Student: Which surface of the DUF6538 domain-containing protein from Sphingomonadaceae does this nanobody cover? Here are the two chains I'm starting from.
Target: MLKMRLMTHVRRSSDGGFEVRIVVPPDLQSTVGKANLTKRLGRLSMLEANRRAAPVICHFQRVLEQARAGCDDVGPPAQTALPMSRGQT
Starting binder: EVQLVESGGGLVQAGGSLRLSCAASGFTISIGTSTWYRQAPGKEREWVAAINVNGTTNYADSVKGRFTISRDNSKNTVYLQMNSLKPEDTAVYYCNVAERLAEYVFRHYWGQGTQVTVSS

Here is the predicted structure of the unmutated complex.
């Protein structure tokens, strides 16, 4: 049984090696300052490339979470009835 | 004493215009990317527009051509000019500044929001 496929976000580079590449969503590109997060893995077997890619993918996904405005830093609660217009501090 | 304060929201008829302001105190607003979000009742928060430290702007497709983000560093304020307003633009609008502390570490500042209501 053969399961030798590249993981999502792992691709071959033009020099015959492998790289991790994650597209930065448009809403985050201004904050991150890049359109893609990339890391070269080098010339490896596919199995070793997938193994070394896993922590890089996790790291890049963490970067995007940290760049994304506030799942934990959200401003005032959104659940109350409509308040007065003009907002408050 | 660090805060962002949004203002300029209100009730407006469809086709009208509003200008929202996001004024920073306790820090310089241009230290990071300023972003406007909005959230309507019962919906997820939606990204609207951003202006980075270089002044480059980016917009969600739903507002492109109608909304303009800008920054006035002398007033430490970011603006959102909203033209050709539609009822679907009704939401609480929030300002965020993302300060880069390290290559992949960010600090977020949030305002409390300003209500925009567009009647048909």
């Amino acid at each position: 049984m053969l399961k030798m496929r590249l993981m999502t976000h792992v691709r071959r580079s033009s020099d015959g090696g492998f790289e991790v590449r994650i597209v930065v969503p448009p809403d985050l590109q201004s904050t991150v300052g890049k359109a893609n997060l990339t890391k070269r893995l080098g010339r490896l077997s596919m199995l070793e490339a997938n193994r070394r890619a896993a922590p890089v993918i996790c790291h890049f996904q963490r970067v995007l979470e940290q760049a994304r405005a506030g799942c934990d830093d959200v401003g005032p609660p959104a659940q109350t009835a409509l308040p007065m217009s003009r907002g408050q501090t | 004493e660090v805060q962002l304060v949004e203002s300029g929201g209100g009730l407006v008829q469809a086709g009208g215009s509003l200008r929202l302001s996001c004024a920073a105190s306790g820090f310089t607003i241009s230290i990071g990317t300023s972003t406007w979000y909005r959230q309507a009742p019962g919906k997820e928060r939606e990204w609207v527009a951003a202006i980075n430290v270089n002044g480059t702007t980016n917009y969600a497709d739903s507002v492109k051509g109608r909304f303009t983000i800008s920054r006035d560093n002398s007033k430490n304020t970011v603006y959102l000019q909203m033209n050709s307003l539609k009822p679907e633009d009704t939401a609480v609008y929030y300002c965020n500044v993302a300060e880069r502390l390290a290559e992949y570490v960010f600090r977020h500042y949030w305002g409390q929001g300003t209500q925009v209501t567009v009647s048909s």

Tutor: A patch built from several segments, with residues numbered sequentially along each chain. All structures and binding effects we discuss are computed predictions; none of them has been measured. In the starting model, the binder's CDR1 and CDR2 sit over the target's P26, S30 and T31. Its CDR3 reaches T31, V32, K34, V63, Q66, A67 and A69, while framework residues touch D27, A69 and P76. The patch mixes small polar residues, exposed backbone and a few nonpolar spots.

Student: The first mutant pairs T33->W in CDR1 with N52->S in CDR2. T33 hydrogen-bonds to the backbone of the target's S30 and packs against S30 and T31; N52 also packs on S30. I'm worried these swaps might wreck binding. Should I be?

Tutor: Yes, binding is predicted to worsen, so the parent sequence stays as it is. The model can't place W33 or S52 reliably. Tryptophan's bulk may be too much beside S30, though the pair doesn't show which swap does the harm.

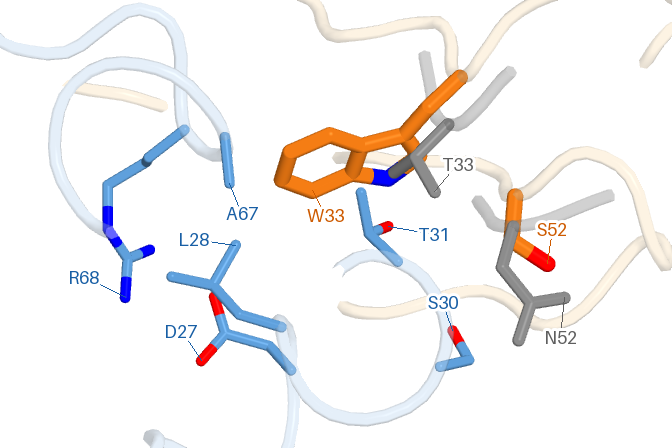
T33->W and N52->S near the target's S30 and T31, with the old side chains in gray, the new ones in orange and the target's residues in blue. Here and below, any dashes link polar atoms that lie close in one sampled model; some don't hold up in repeat predictions, and the text doesn't count them.

Student: Next, T33->S comes with Y104->L in CDR3. Y104 hydrogen-bonds to the target's K34 and packs on V63. Does this undermine what the parent sequence already does well?

Tutor: No, it is predicted to build on it, and this mutant becomes the new parent sequence. The pose shifts. S33 packs on S30 and hydrogen-bonds to T31, while L104 packs on H59, R62 and V63. Nearby, A98 now packs on T31, and E103 packs on and hydrogen-bonds to H59. Leucine's nonpolar side chain plausibly suits V63, but the two swaps can't be credited separately.

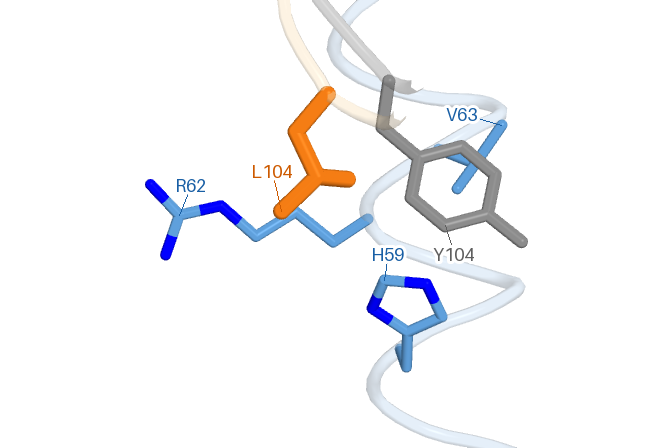
Y104->L beside the target's H59, R62 and V63, with the old binder laid onto the new pose.

Student: Now A50->M in CDR2 and Y109->S in CDR3. A50 only grazes the target's S30, and Y109 has no steady target contact. Is this mutant something I'd regret ordering, binding-wise?

Tutor: Probably; predicted binding gets far worse, and the parent sequence is kept. Neither new residue settles into a trustworthy position. Methionine is much larger than alanine and might crowd the space near S30, but Y109->S could share the blame.

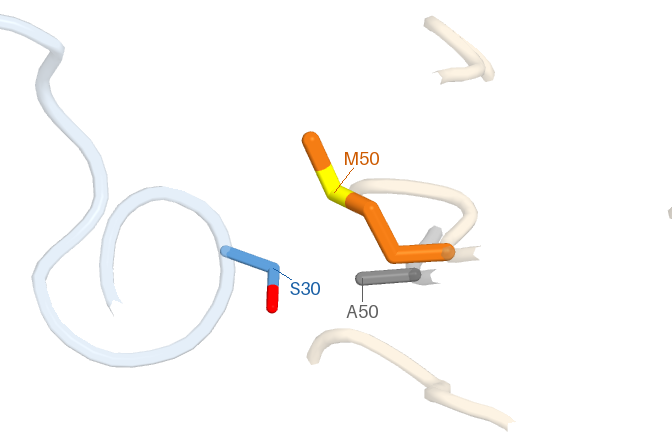
A50->M near the target's S30.

Student: What about S33->H with N52->S? S33 packs on the target's S30 and hydrogen-bonds to T31, and N52 packs on S30. Would you expect these swaps to help the binder engage the target?

Tutor: No, they should hinder engagement badly, according to the predictions. The parent sequence stands. H33 and S52 have no dependable placement, so there are no new contacts to interpret. Histidine, like tryptophan earlier, is much bulkier than serine, which may be the problem at 33.

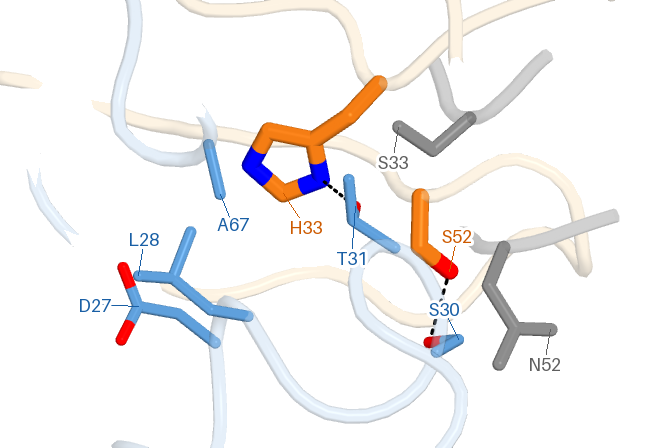
S33->H and N52->S near the target's S30 and T31.

Student: I51->T in CDR2 and R100->G in CDR3 come next. I51 brushes the target's S30, while R100 hydrogen-bonds to the backbone of V32. Will the target be bound less tightly?

Tutor: Yes, much less tightly by prediction, so neither swap is carried forward. The model is unsure where both new residues go. Glycine has no side chain, so it can't replace arginine's hydrogen bond; that loss is a likely contributor, though I51->T isn't cleared by this test.

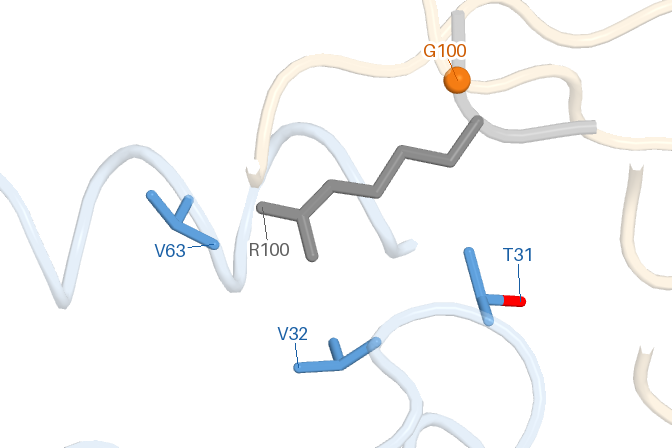
R100->G near the target's T31, V32 and V63.

Student: Two more CDR3 swaps: A98->N and R107->L. A98 packs on the target's T31, and R107 just reaches T89. What do they do to the binder's affinity for the target?

Tutor: They are predicted to lower it by a large margin, and the parent sequence remains. Neither N98 nor L107 is confidently positioned. Asparagine is larger and more polar than alanine, which may disturb the fit at T31, but the pair leaves the cause open.

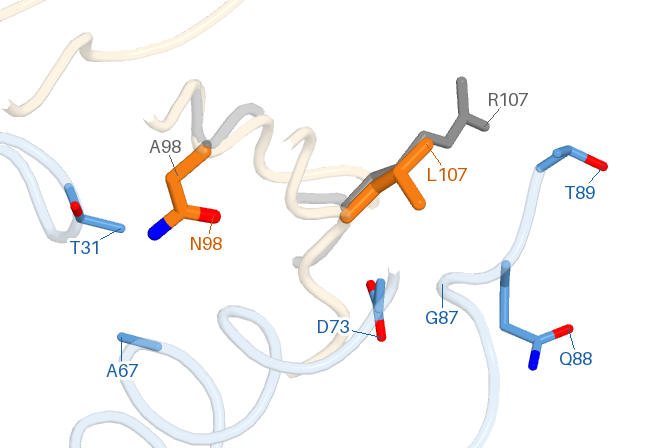
A98->N and R107->L near the target's T31, A67 and T89, with the mutant laid onto the earlier design's pose.

Student: N58->L in CDR2 comes with N96->E in CDR3. N58 hydrogen-bonds to the backbone of the target's P26; N96 has no steady contact. I'm worried they might wreck binding. Should I be?

Tutor: Yes, the prediction is worse binding, and the parent sequence holds its place. The pose shifts, leaving L58 skimming P26, Q29 and S30, and E96 skimming C71. Leucine's side chain can't form the hydrogen bond asparagine made, which probably matters here.

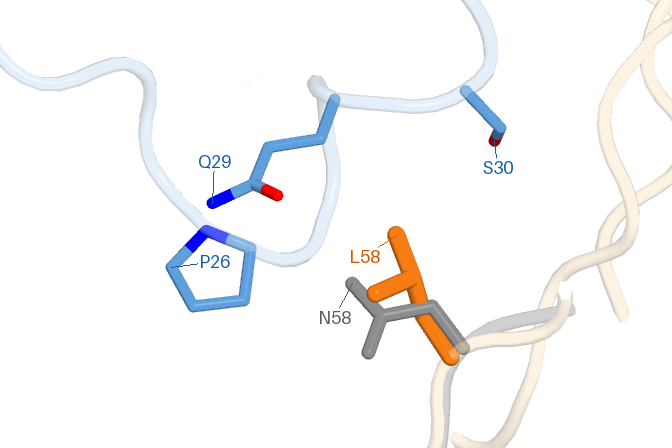
N58->L near the target's P26, Q29 and S30.

Student: Then L104->Y with R107->K, both in CDR3. L104 packs on the target's H59, R62 and V63, and R107 grazes T89. Does this undermine what the parent sequence already does well?

Tutor: Yes, it is predicted to undermine it, so L104 and R107 stay. In a shifted pose, Y104 keeps H59 and V63 but loses R62, K107 has no steady contact, and E103 loses its packing and hydrogen bond at H59. Tyrosine's larger, more polar side chain may suit this spot less well than leucine.

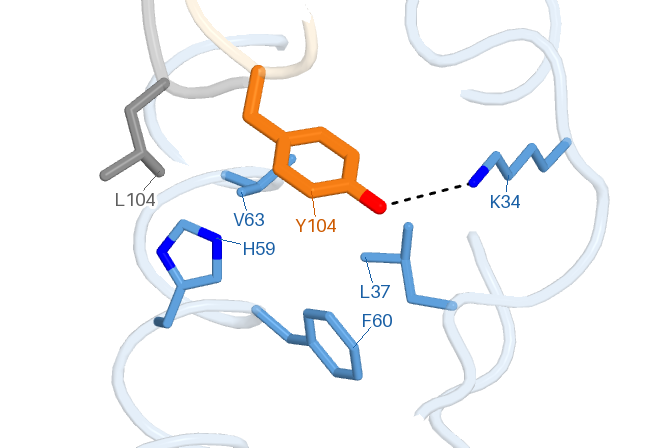
L104->Y near the target's H59 and V63, with the old binder laid onto the new pose.

Student: E103->M and F106->H are also CDR3 swaps. E103 packs on and hydrogen-bonds to the target's H59; F106 packs on T31, Q66 and A67. Is this mutant something I'd regret ordering?

Tutor: Probably; binding is predicted to be far worse, and the parent sequence doesn't change. Neither replacement gets a reliable placement. Methionine can't replace glutamate's charge, and histidine is more polar than phenylalanine. Either change could contribute.

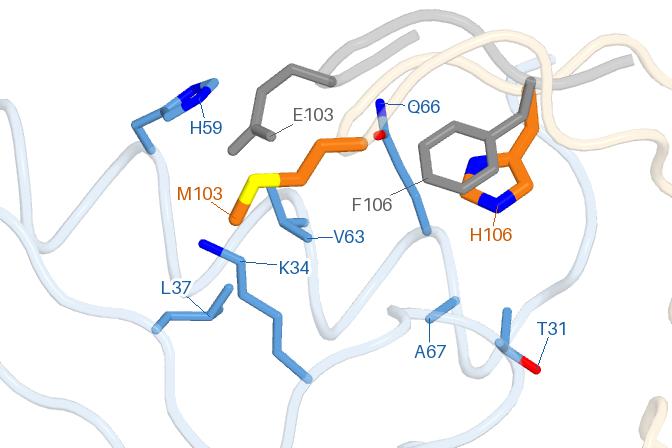
E103->M and F106->H near the target's H59, T31, Q66 and A67.

Student: Here's T56->I in CDR2 with Y109->R in CDR3. T56 barely reaches the target's S30, and Y109 has no steady contact. Would you expect them to help the binder engage the target?

Tutor: Yes, they should help, according to the predictions, and both swaps enter the new parent sequence. Yet I56 still only brushes S30, and R109 still has no steady contact. The contacts don't explain the gain.

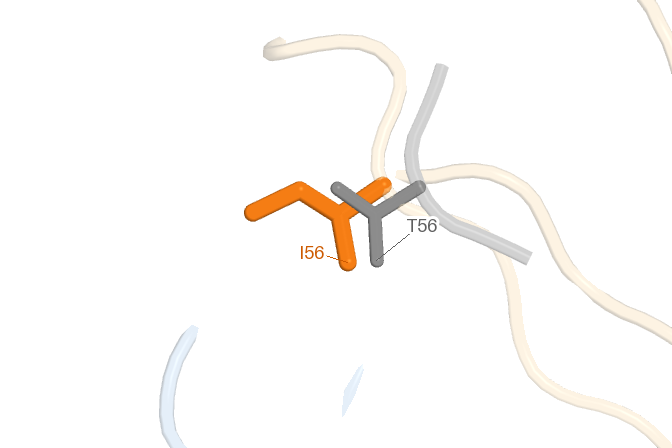
T56->I, with no target residue close enough to be drawn.

Student: I29->L in CDR1 and T57->I in CDR2 both replace residues without steady target contacts. Will the target be bound less tightly?

Tutor: No, about equally tightly by prediction. With no gain, the parent sequence is retained. L29 and I57 don't make steady contacts either. The pose shifts and N58 loses its hydrogen bond to P26's backbone; why that costs nothing overall isn't clear from the contacts.

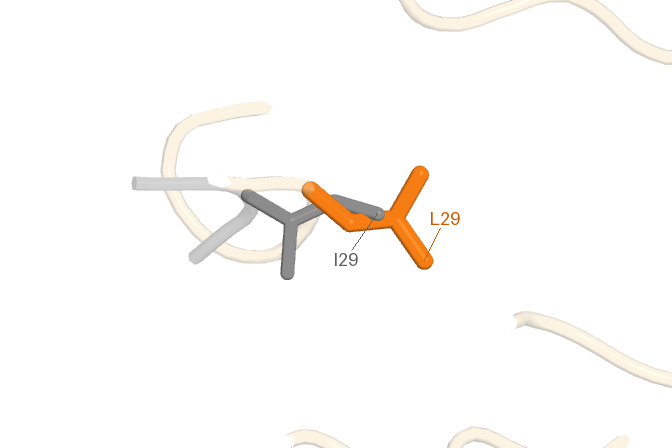
I29->L, with no target residue close enough to be drawn.

Student: S33->T returns CDR1 to its starting residue, alongside L104->F in CDR3. S33 packs on the target's S30, and L104 on H59, R62 and V63. What do the swaps do to affinity?

Tutor: They are predicted to lower it sharply, so S33 and L104 remain. T33 packs on S30 and T31 and hydrogen-bonds to S30's backbone. F104 keeps H59 and V63 but loses R62. Y37 gains A69, H108 gains a hydrogen bond to Q66's backbone, and A98 loses T31. These mixed changes don't account for so large a drop; phenylalanine's bulkier ring at 104 is one possible cause.

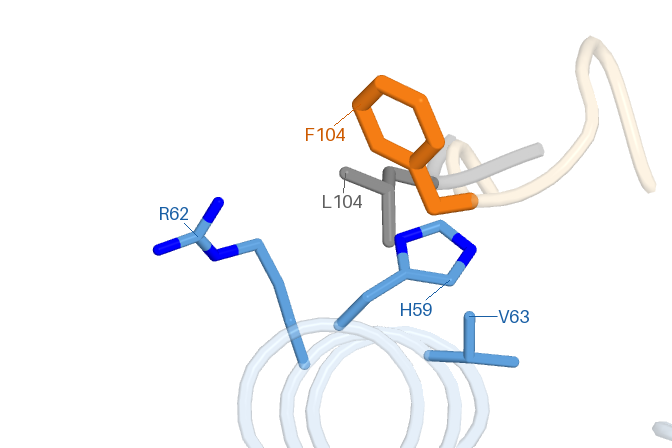
L104->F near the target's H59, R62 and V63.

Student: R100->G returns, now with F106->M. In this parent sequence R100 only skims the target's V32 and V63, while F106 packs on T31, Q66 and A67. I'm worried this might wreck binding. Should I be?

Tutor: Yes, binding is predicted to worsen greatly, and neither swap is kept. G100 and M106 can't be placed with confidence. Losing arginine's whole side chain and phenylalanine's aromatic ring could both hurt, but this mutant can't apportion the damage.

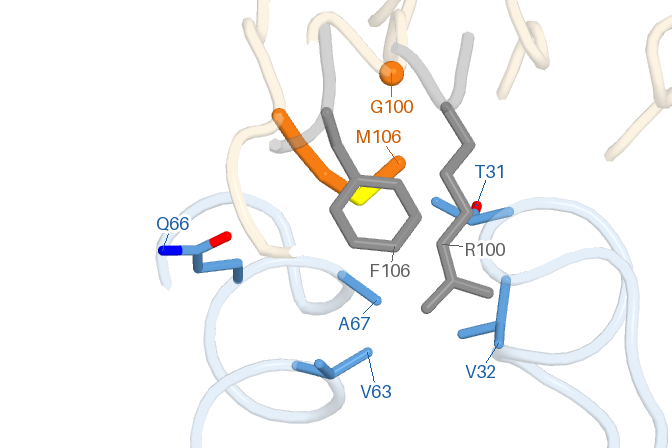
R100->G and F106->M near the target's V32, V63, T31, Q66 and A67.

Student: T35->F in CDR1 joins F106->I in CDR3. T35 has no steady target contact; F106 still packs on the target's T31, Q66 and A67. Does this undermine what the parent sequence does well?

Tutor: Yes, severely, the model suggests, so the parent sequence is unchanged. F35 and I106 both lack a dependable position. Isoleucine is nonpolar but has no aromatic ring, which may leave F106's site poorly filled; T35->F may also be at fault.

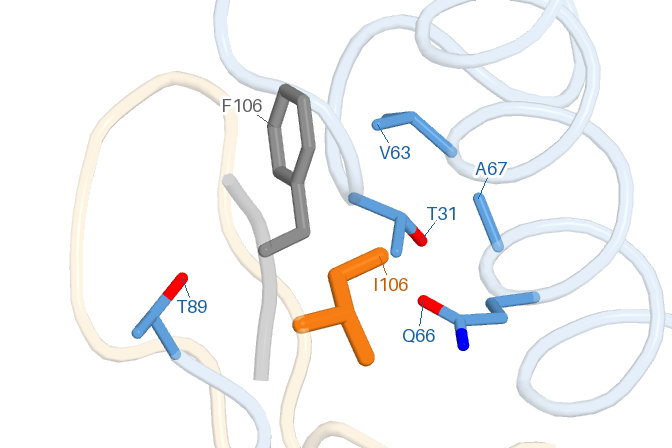
F106->I near the target's T31, Q66 and A67.

Student: N52->D and F106->M are next. N52 packs on the target's S30, and F106 has the same three partners as before. Would I regret ordering this one?

Tutor: Probably; predicted binding gets worse, and the parent sequence carries on. D52 still packs on S30. M106 packs only on Q66, with a hydrogen bond from its own backbone, and loses T31 and A67. S33 loses S30, and A98 loses T31. Y37 gains A69, while H108 trades its hydrogen bond to A67's backbone for ones to the backbones of Q66 and R68. Methionine's lack of an aromatic ring may explain the narrower contact at 106.

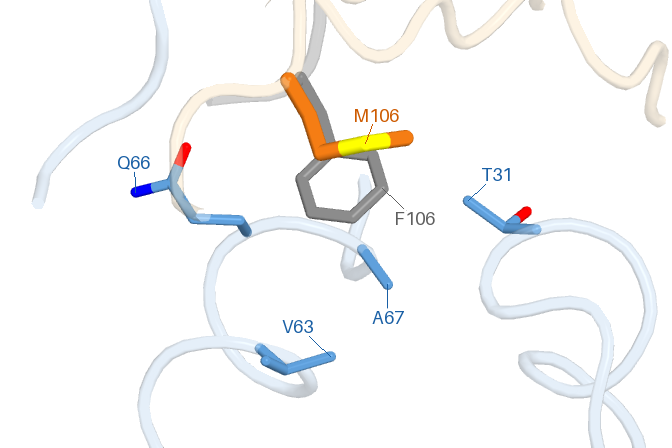
F106->M near the target's T31, Q66 and A67.

Student: Now I51->T and T57->I, both in CDR2 and both seen before with other partners. I51 grazes the target's S30; T57 has no steady contact. Would you expect them to help the binder engage the target?

Tutor: Yes, they are predicted to help, and this mutant becomes the parent sequence. T51 still only grazes S30, and I57 still lacks a steady contact. Around them, S33 gains a hydrogen bond to S30, N52 gains one to S30's backbone, and I56 packs on Q29, though A98 loses T31. The added hydrogen bonds may account for the gain, but how the swaps bring them about isn't clear.

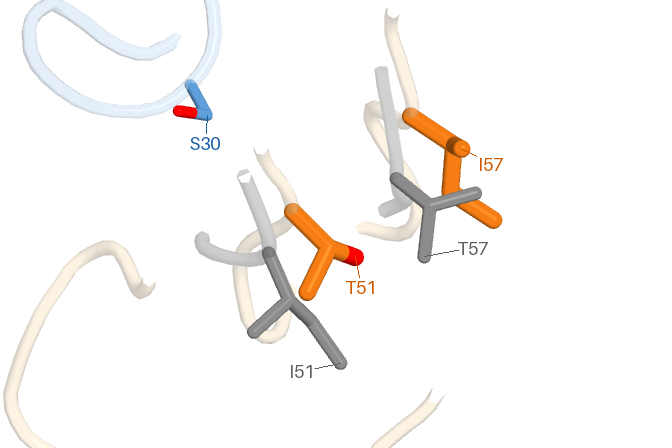
I51->T and T57->I near the target's S30.

Student: E103->M is back, with H108->W, both in CDR3. E103 packs on and hydrogen-bonds to the target's H59; H108 packs on A69 and hydrogen-bonds to A67's backbone. Will the target be bound less tightly?

Tutor: Yes, far less tightly by prediction, so the parent sequence stays. M103 still packs on H59 but loses the hydrogen bond. W108 packs on A67 and G70, losing A69 and the hydrogen bond to A67's backbone. S33 also loses its hydrogen bond to T31's backbone, and W110 trades A69 for C71. The lost polar contacts likely contribute, without singling out either swap.

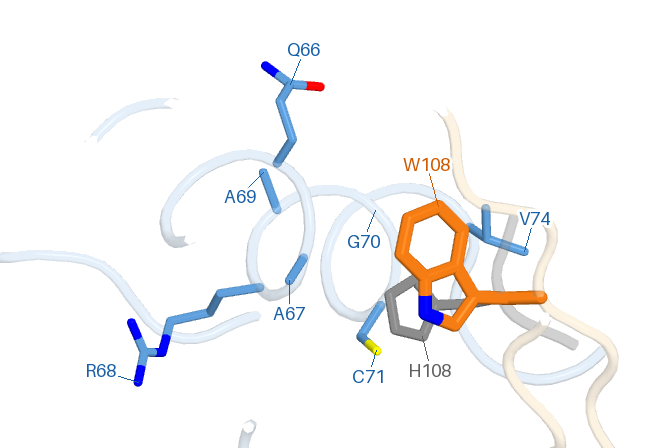
H108->W near the target's A67, A69, G70 and C71.

Student: So which design comes out best overall?

Tutor: The parent sequence from the I51->T and T57->I mutant. It differs from the start by T33->S, I51->T, T56->I, T57->I, Y104->L and Y109->R, and is predicted to bind far better than the start. The model is only moderately confident in its interface.
Best design: EVQLVESGGGLVQAGGSLRLSCAASGFTISIGSSTWYRQAPGKEREWVAATNVNGIINYADSVKGRFTISRDNSKNTVYLQMNSLKPEDTAVYYCNVAERLAELVFRHRWGQGTQVTVSS

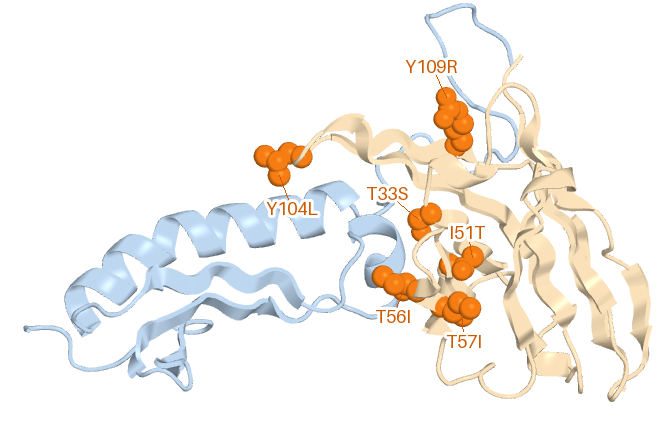
The whole final complex, with the target in pale blue, the binder in pale orange and the side chains that differ from the start as orange spheres.

Student: What does this target want from a binder, then?

Tutor: Around the target's S30 and T31, the predictions favor a small polar residue at 33: serine is in the best design, and tryptophan and histidine appear only in losing pairs. Keep N52, which reaches S30's backbone, and N58, which hydrogen-bonds to Q29 in the final model. I56 adds nonpolar packing on Q29, S30 and G33.

In CDR3, the predictions favor leucine at 104 against H59, R62 and V63; tyrosine and phenylalanine did worse there, each alongside another swap. Keep E103 for its hydrogen bond to H59, and F106 for nonpolar, aromatic packing on T31, Q66 and A67. Histidine, methionine and isoleucine at 106 all came in losing pairs. R100 and H108 offer hydrogen bonds to the backbones of V32 and A67, so avoid glycine at 100 and be wary of tryptophan at 108.

At the edge, W47 covers P26 and D27, while R45, Y94 and W110 meet P76. Those framework positions were never varied, so their importance is only inferred from contacts. And since every mutant carried two swaps, treat each single-position lesson as a lead, not a settled rule.